Q: What is the target?

A: It is the hybrid cluster protein-associated redox disulfide domain protein from Ferrovibrio sp., or possibly one domain of it.

Q: And the site?

A: It spans several helices and loops, mixing charged and hydrophobic side chains. No binding here is measured; every structure and outcome is computed.

Q: Here is the target sequence: MTIGLDDIVDDVLRRQPATFRTFLDYKMRCIGCPIARFHTIGEACRAHHVEPTAFLAALRAVEADQASD

And here is the starting antibody Fv: VH: QVQLQQSGAELVKPGASVKLSCKASGYTFTYLVIQWVKQRPGQGLEWIGEIDLDYGKINYNQKFKGKATLTVDTSSSTAYMQLSSLTSEDSAVYYCANQRAKFDYWGQGTTLTVSS VL: DVVMTQTPLSLPVSLGDQASISCRSSQSLLYEDVVTILHWYLQKPGQSPKLLIYKASNRASGVPDRFSGSGSGTDFTLKISRVEAEDLGVYFCSQALQYPLTFGGGTKLEIK

In silico complex, binder last:
Amino acid sequence: MTIGLDDIVDDVLRRQPATFRTFLDYKMRCIGCPIARFHTIGEACRAHHVEPTAFLAALRAVEADQASD
Amino acid sequence: QVQLQQSGAELVKPGASVKLSCKASGYTFTYLVIQWVKQRPGQGLEWIGEIDLDYGKINYNQKFKGKATLTVDTSSSTAYMQLSSLTSEDSAVYYCANQRAKFDYWGQGTTLTVSS
Amino acid sequence: DVVMTQTPLSLPVSLGDQASISCRSSQSLLYEDVVTILHWYLQKPGQSPKLLIYKASNRASGVPDRFSGSGSGTDFTLKISRVEAEDLGVYFCSQALQYPLTFGGGTKLEIK
Repeated sequence: MTIGLDDIVDDVLRRQPATFRTFLDYKMRCIGCPIARFHTIGEACRAHHVEPTAFLAALRAVEADQASD
Repeated sequence: QVQLQQSGAELVKPGASVKLSCKASGYTFTYLVIQWVKQRPGQGLEWIGEIDLDYGKINYNQKFKGKATLTVDTSSSTAYMQLSSLTSEDSAVYYCANQRAKFDYWGQGTTLTVSS
Repeated sequence: DVVMTQTPLSLPVSLGDQASISCRSSQSLLYEDVVTILHWYLQKPGQSPKLLIYKASNRASGVPDRFSGSGSGTDFTLKISRVEAEDLGVYFCSQALQYPLTFGGGTKLEIK
């Protein structure tokens, strides 16, 4: 399953908890709020002024690394 | 698709406690936050709180702290709400619900009647 | 707490009329200038509430296009372009931006 811009933030965190660190490293503050169940990766990138291509690559790298475990 | 099945109607005396249940089931593996909502006739909807079936985190509406206690049995995917020190003000229909972006699932509601 | 105020409390209509329901929040529901966390529900008689509109203007699955949501910041409107019998019931707005989650007091759509 490839993480995409239309995925819900909370779903990504639950599917791959290791991505929590990536959200923190990019200063994505939405992860502790009820809004995380309603906005997408793309919306979060816009809200926090994060370049989405780099962020997606970082999330996918974490997910790929955890799959080898 | 997620389905939420609530326990049956309850008739209880003032001062007692009651434990309501909400069993989650679905077509796919799901991550669930179960919200609890109170509806009295003519009073609209009140959010009581929510419990995370996955992480166990609970958020209460301050109004219901001390009245409601949320718990979960993860092995059965069942959320529980215990209501204590019951009064007539607690007579209502209680819903469990899960909402995640465009996805919306509500139980059928449990009617609680507190009668002397 | 974010207070949600709906008007009117009761909205009598004839079938085929346009209906308009207002919801006002005590605080902006716009998250970081990107997304508005305002939802609309319909509760038909004897049923559980059901989502109609999420994030102010997006129709939930299976909701007819005669329903539309609009608004910004603190003022929101739900419109029904041509009321049908199946649309009767109580409409609630809600916010899920912050805890505790809160609902408007409801608007009853009924036949006059």

How do I read the positions?

A: Numbering is sequential along each chain. Antibody residues are marked heavy or light, and all others are the target's. Each round is compared with the template, the best design so far.

Q: Would K to P at light position 55, with Y to N at light position 99, be worth keeping?

A: Light K55 packs on F38, hydrogen-bonds to its backbone and forms a salt bridge with E43; light Y99 lies against P34. Predicted binding barely changes, so the template stays. The proline keeps only the F38 packing, and the asparagine has no steady partner. New contacts elsewhere, including heavy A101 with H39, may compensate.

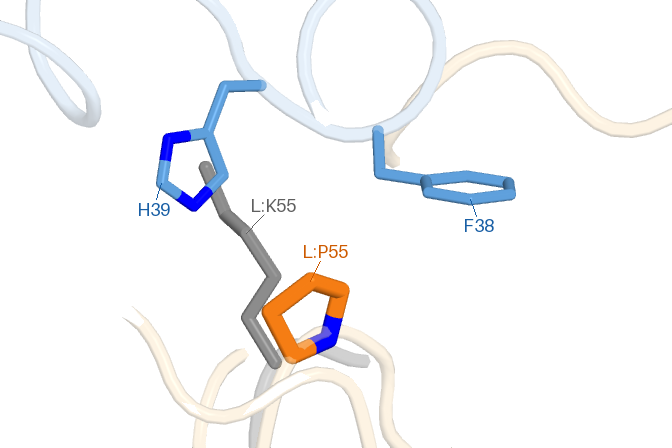
K to P at light position 55 near F38 and H39, with the old binder overlaid on the new pose, the old side chain gray, the new orange and target residues blue. Only one of the repeated predictions is pictured each time, with dashes for its possible hydrogen bonds; the text goes by what most predictions agree on, which may be fewer bonds.

Q: Might D to M at heavy position 54, with R to Y at heavy position 100, bind more poorly?

A: Heavy D54 forms a salt bridge with R14, while heavy R100 forms one with D11 and packs on R37. Predicted binding is similar, and neither mutation is kept. The methionine grazes R14 and P17, and the tyrosine rests on I8 and D11. These two salt bridges appear dispensable here.

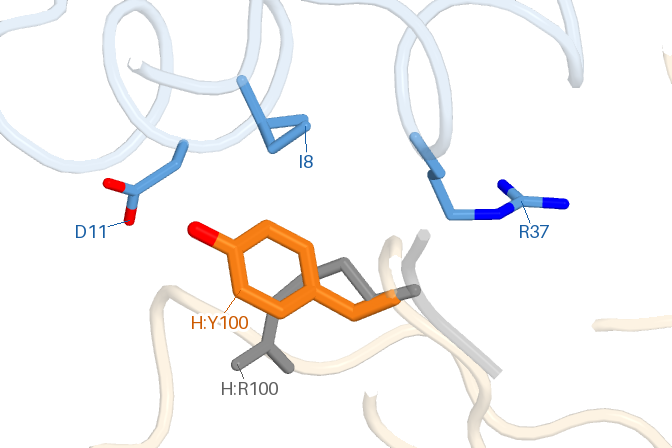
R to Y at heavy position 100, with I8, D11 and R37.

Q: How would L to H at heavy position 32, with Y to F at heavy position 55, change the interaction?

A: Heavy L32 has no steady contact, and heavy Y55 packs on R14. The pair is predicted to strengthen binding, and both enter the template. Histidine and phenylalanine each lie against R14. Flat rings suit arginine's planar tip, so the added ring may help, though neither mutation is tested alone.

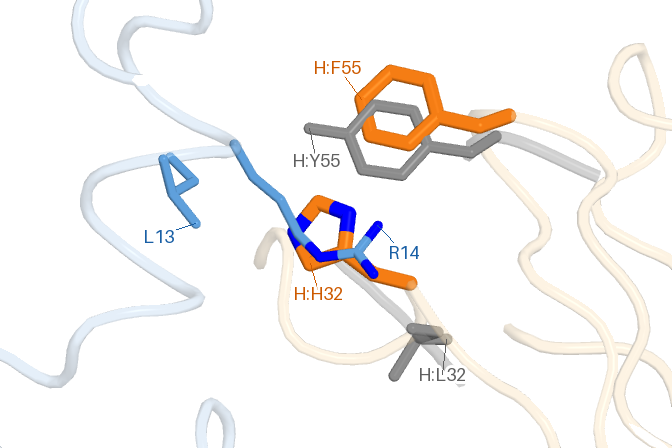
The mutations at heavy positions 32 and 55, with L13 and R14.

Q: Is Q to S at heavy position 35, with Y to R at light position 31, worth adopting?

A: Heavy Q35 only brushes R37. Light Y31 nestles among C30, I35, H39 and A47 and hydrogen-bonds to H48. Predicted binding declines, so both are dropped. The serine makes no steady contact, and the arginine retains only I35. A flexible, charged chain probably fills this niche less well than a ring.

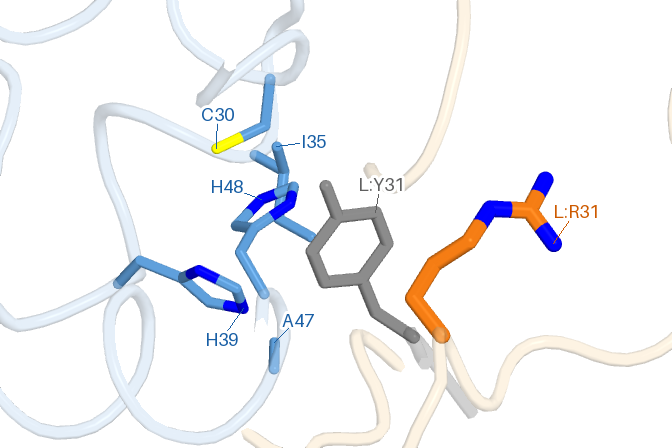
Y to R at light position 31, with C30, I35, H39, A47 and H48.

Q: Might F to W at heavy position 55, with Y to L at light position 99, weaken binding?

A: Heavy F55 rests on R14, and light Y99 on P34. Binding is expected to be similar, leaving the template unchanged. Both replacements keep those partners, suggesting some freedom in size and shape, although a few other contacts slip.

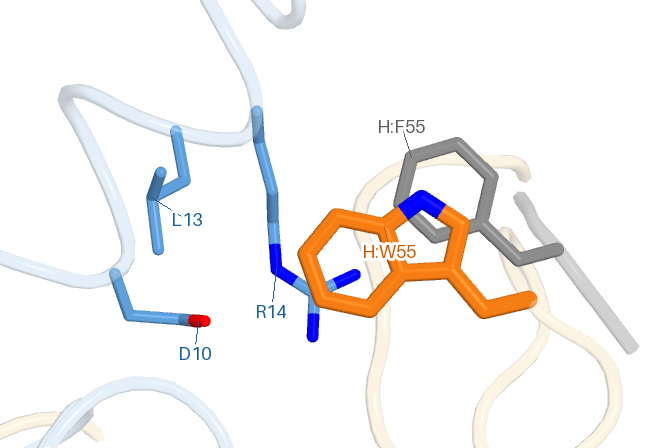
F to W at heavy position 55, with D10, L13 and R14.

Q: What would Y to G at light position 31, with Y to R at light position 99, do?

A: The first tyrosine occupies the niche by I35 and H48, and the second covers P34. Predicted binding weakens greatly, and both are rejected. No reliable pose emerges, so new contacts are unknown. Stripping one ring and swapping the other for a charge plausibly removes too much packing.

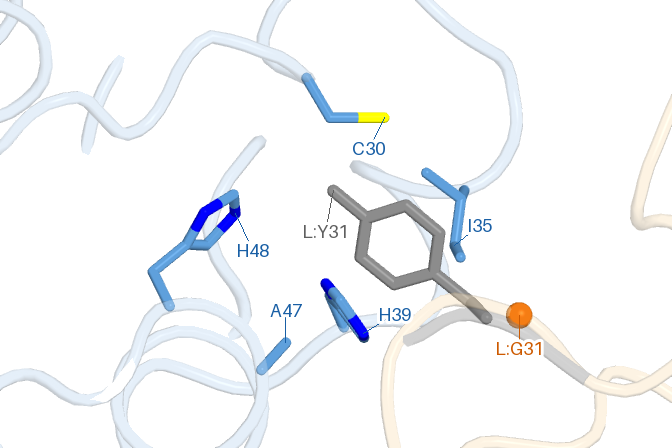
Y to G at light position 31, with C30, I35, H39, A47 and H48.

Q: Would Y to R at light position 31 be worth keeping alongside V to S at light position 35?

A: Light Y31 fills its niche, and light V35 packs on E43. Predicted binding declines, so the template holds. The serine hydrogen-bonds to H39, but the arginine again touches only I35. Two similar declines sharing this arginine make it the likelier cause.

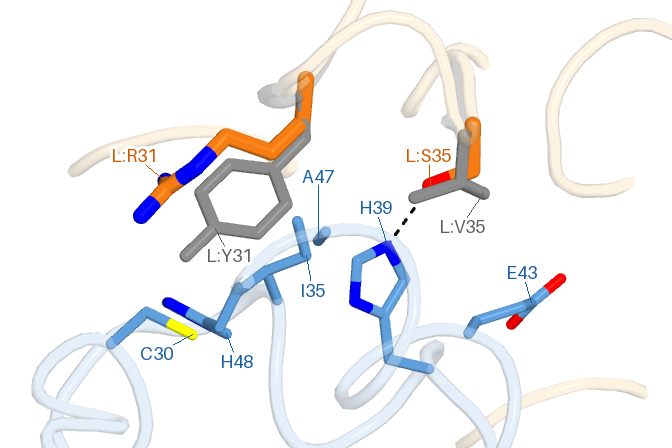
The mutations at light positions 31 and 35, with C30, I35, H39, E43, A47 and H48.

Q: Might R to K at heavy position 100 bind more poorly?

A: Heavy R100 packs on D11 and R37 and forms a salt bridge with D11. Predicted binding is about the same, and arginine stays. Lysine preserves those contacts and adds I8, as suits another long, positive side chain.

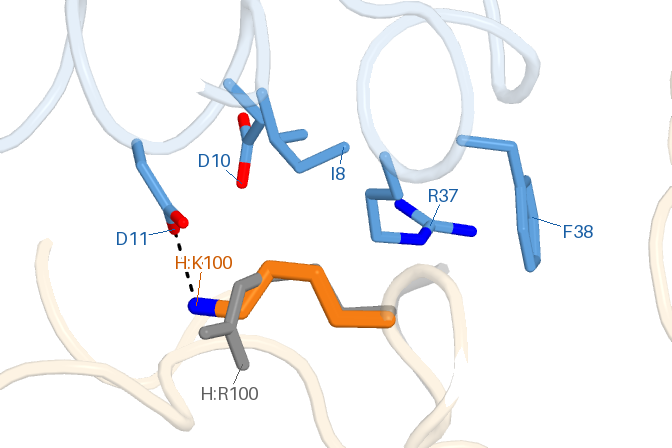
R to K at heavy position 100, with I8, D10, D11, R37 and F38.

Q: How would Y to R at heavy position 31 change things?

A: In this template, heavy Y31 has no steady partner. The mutation likely leaves binding unchanged in the prediction, and it is not adopted. The arginine packs on R14 and hydrogen-bonds to its backbone, but neighboring positive charges may cancel the benefit.

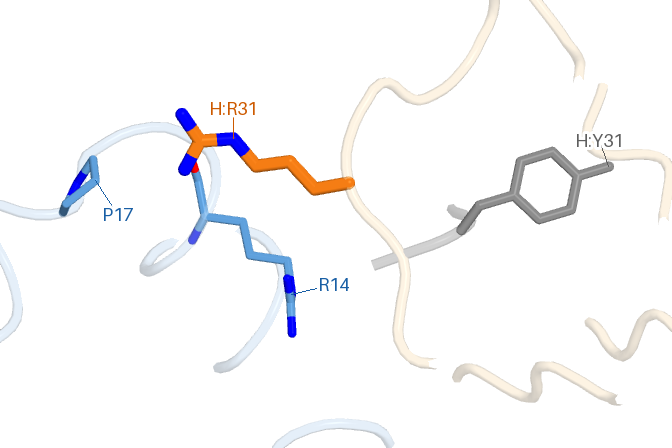
Y to R at heavy position 31 near R14 and P17, with the old binder overlaid on the new pose.

Q: Is E to Y at heavy position 50 worth keeping?

A: Heavy E50 forms a salt bridge with R37. Predicted binding declines, so glutamate stays. The tyrosine finds no steady contact, and heavy V33 also loses R37. This single mutation suggests that R37 needs its acidic partner.

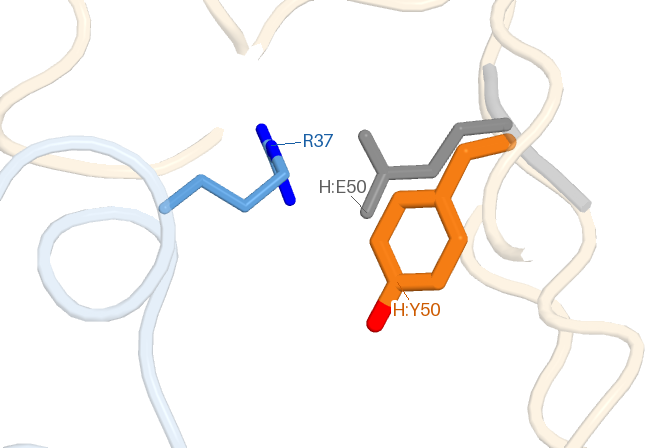
E to Y at heavy position 50, with R37.

Q: Might Y to T at light position 31, with E to H at light position 32, bind more poorly?

A: Light Y31 reaches from I35 to H48, and light E32 rests on A47. Poorer binding is expected, and neither is kept. The histidine retains A47. The threonine packs on I35 and hydrogen-bonds to H39, but seems too short to reach C30, A47 and H48.

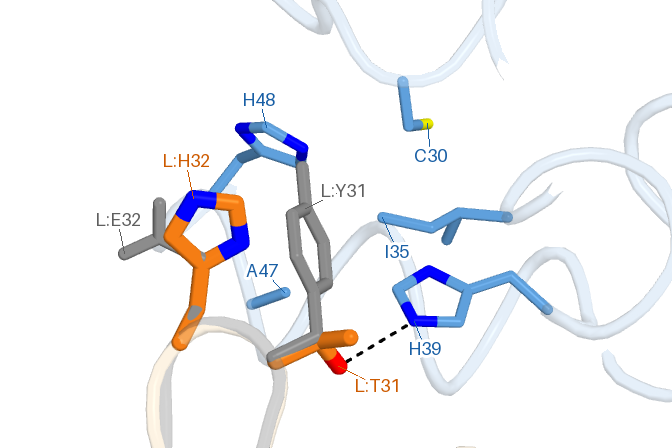
The mutations at light positions 31 and 32, with C30, I35, H39, A47 and H48.

Q: How would Q to M at heavy position 99 change the interaction?

A: Heavy Q99 packs on F38. Predicted binding strengthens greatly, and methionine joins the template. It only grazes R37 and F38, so its own contacts don't explain the gain. However, heavy A101 and light Y54 now pack on F38. Removing a polar amide may let that ring settle into a more hydrophobic pocket.

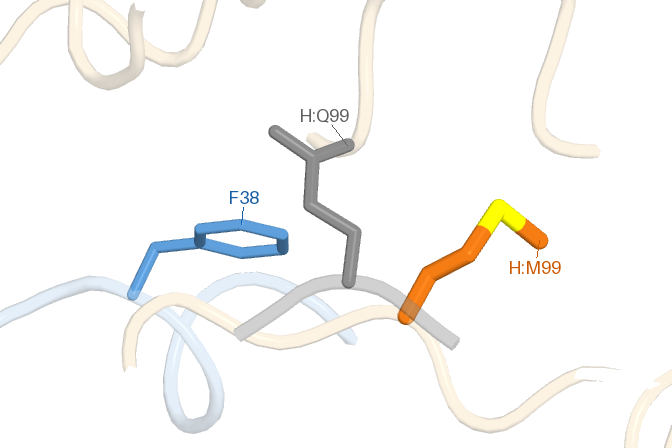
Q to M at heavy position 99, with F38.

Q: Would L to N at light position 101 be worth adopting?

A: Light L101 packs on P34. Predicted binding declines, so leucine remains. Asparagine scarcely reaches P34, and its polar amide is probably a poor match for proline's hydrocarbon ring.

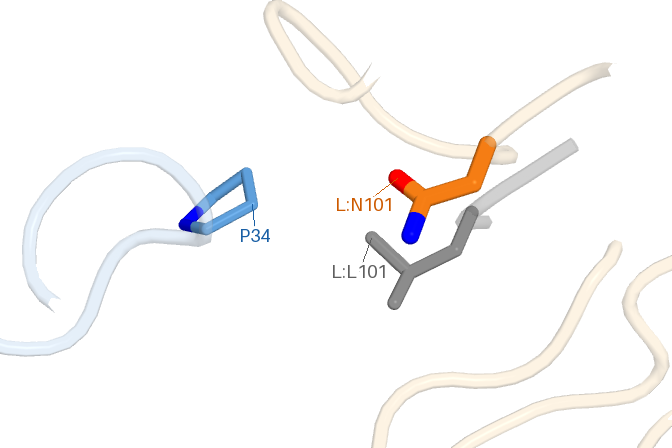
L to N at light position 101, with P34.

Q: Might R to K at heavy position 100, with E to Y at light position 32, weaken binding?

A: Heavy R100 now forms salt bridges with D10 and D11, and light E32 touches A47. Much poorer binding is expected, and both are dropped. The tyrosine keeps A47, but the lysine loses both bridges and merely brushes R37 and F38. Lysine is tolerated in the earlier template, so the cause could be the changed surroundings, the tyrosine or both.

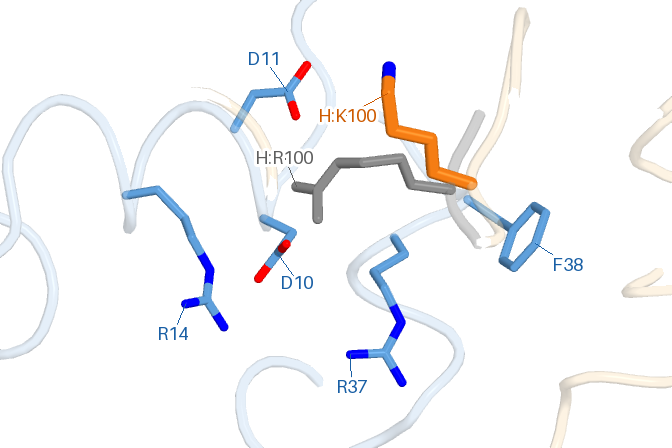
R to K at heavy position 100, with D10, D11, R14, R37 and F38.

Q: What would Y to S at light position 31, with Y to Q at light position 99, do?

A: Light Y31 sits in its niche, and light Y99 lies on P34. Predicted binding weakens greatly, so the template stands. The glutamine still touches P34, but the serine offers only a hydrogen bond to H39, and light I37 loses I35. The emptied niche is the likelier culprit.

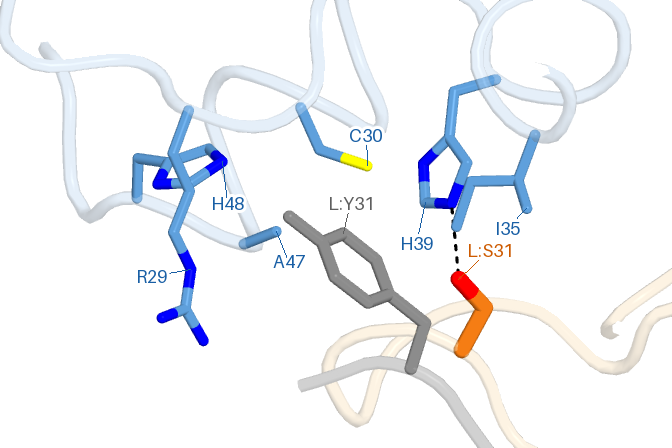
Y to S at light position 31, with R29, C30, I35, H39, A47 and H48.

Q: Is Y to R at heavy position 31, with D to L at heavy position 54, worth keeping?

A: Heavy Y31 grazes R14, while heavy D54 packs on it and forms a salt bridge. Predicted binding improves, and both enter the template. The arginine hydrogen-bonds with R14 and the backbone of R15, the leucine packs on R14, and both cover P17. Heavy D52 also gains a salt bridge with R37. These gains may outweigh the lost bridge and heavy R100's new closeness to the like-charged R14. Arginine alone is neutral in an earlier template, so credit goes to the pair.

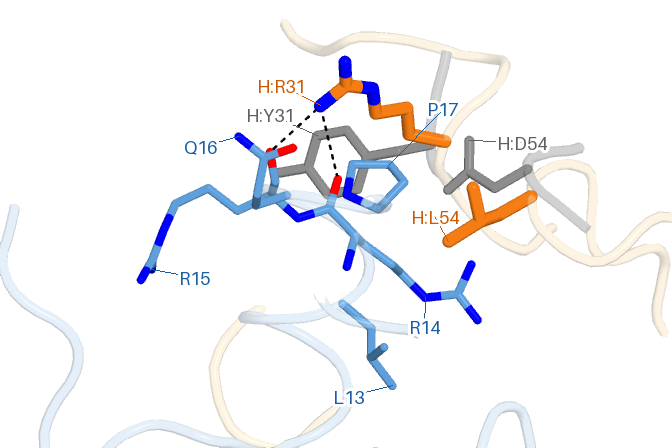
The mutations at heavy positions 31 and 54, with L13, R14, R15, Q16 and P17.

Q: Might D to N at heavy position 52, with L to Y at light position 101, bind more poorly?

A: Heavy D52 forms salt bridges with R14 and R37, and light L101 packs on P34. Far poorer binding is expected, and neither is kept. The tyrosine retains P34 and hydrogen-bonds to R37, but the asparagine only skims R14, G32 and R37. Losing the negative charge between two arginines probably dominates, though the tyrosine's bulk could contribute.

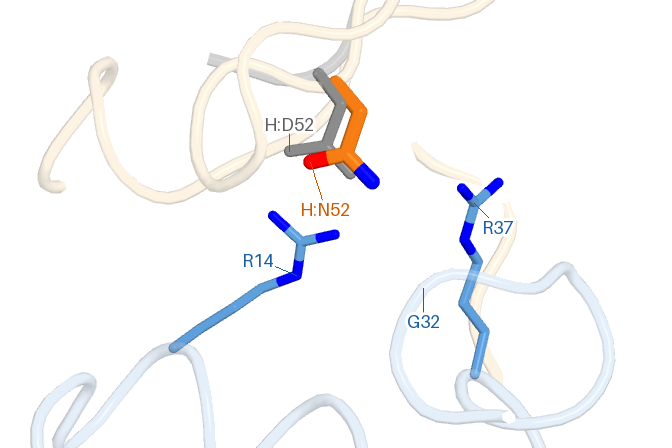
D to N at heavy position 52, with R14, G32 and R37.

Q: How would L to V at heavy position 54, with K to H at light position 55, change the interaction?

A: Heavy L54 covers R14 and P17. Light K55 packs on F38, H39 and E43, with a hydrogen bond to F38's backbone and a salt bridge to E43. Predicted binding weakens, and both are rejected. The shorter valine hardly reaches R14, while the histidine keeps F38 packing and only a hydrogen bond to E43. Either loss could matter.

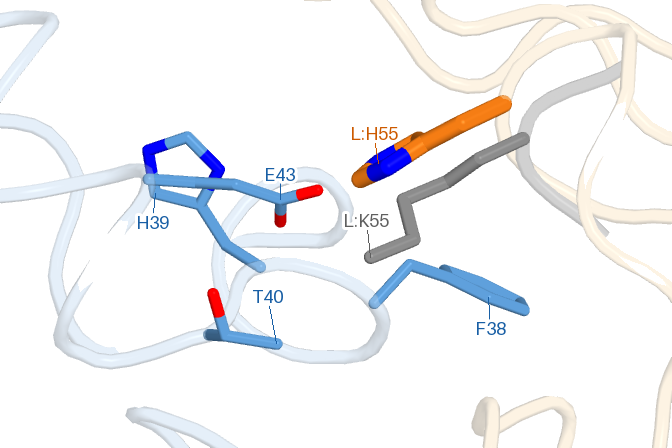
K to H at light position 55, with F38, H39, T40 and E43.

Q: Which design is best overall?

A: The one carrying heavy R31, H32, L54, F55 and M99, with the light chain unchanged. It is predicted to bind far better than the start, with a confidently modelled interface.

Its sequence is: VH: QVQLQQSGAELVKPGASVKLSCKASGYTFTRHVIQWVKQRPGQGLEWIGEIDLLFGKINYNQKFKGKATLTVDTSSSTAYMQLSSLTSEDSAVYYCANMRAKFDYWGQGTTLTVSS VL: DVVMTQTPLSLPVSLGDQASISCRSSQSLLYEDVVTILHWYLQKPGQSPKLLIYKASNRASGVPDRFSGSGSGTDFTLKISRVEAEDLGVYFCSQALQYPLTFGGGTKLEIK

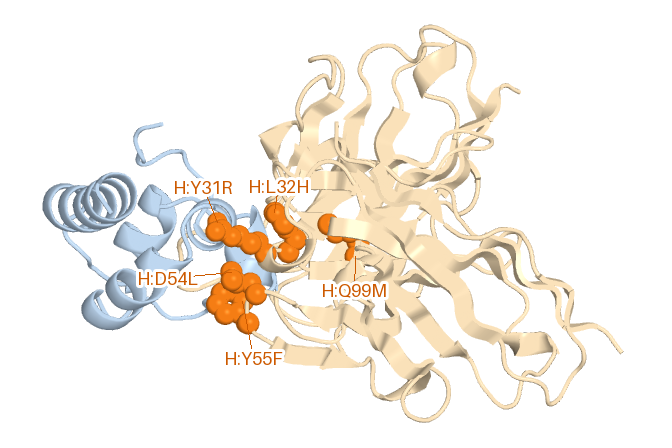
The final complex, with the target pale blue, the binder pale orange and side chains that differ from the start as orange spheres.

Q: What does this target want from a binder?

A: The predictions favor acids at heavy positions 50 and 52, facing R37 and R14. Around R14 and P17, they favor heavy R31 with L54, and rings at heavy positions 32 and 55. F38 appears to prefer hydrophobic surroundings, with methionine at heavy position 99, and P34 suits leucine at light position 101.

Light position 31 is best left as tyrosine, since every variant replacing it has weaker predicted binding, though always alongside another mutation. Heavy R100 and light K55 supply positive charge near D10, D11 and E43, with mixed evidence that it is needed.

The predictions argue against neutralizing the two heavy-chain acids, putting a small or charged residue at light position 31, or replacing light L101 with a small polar side chain.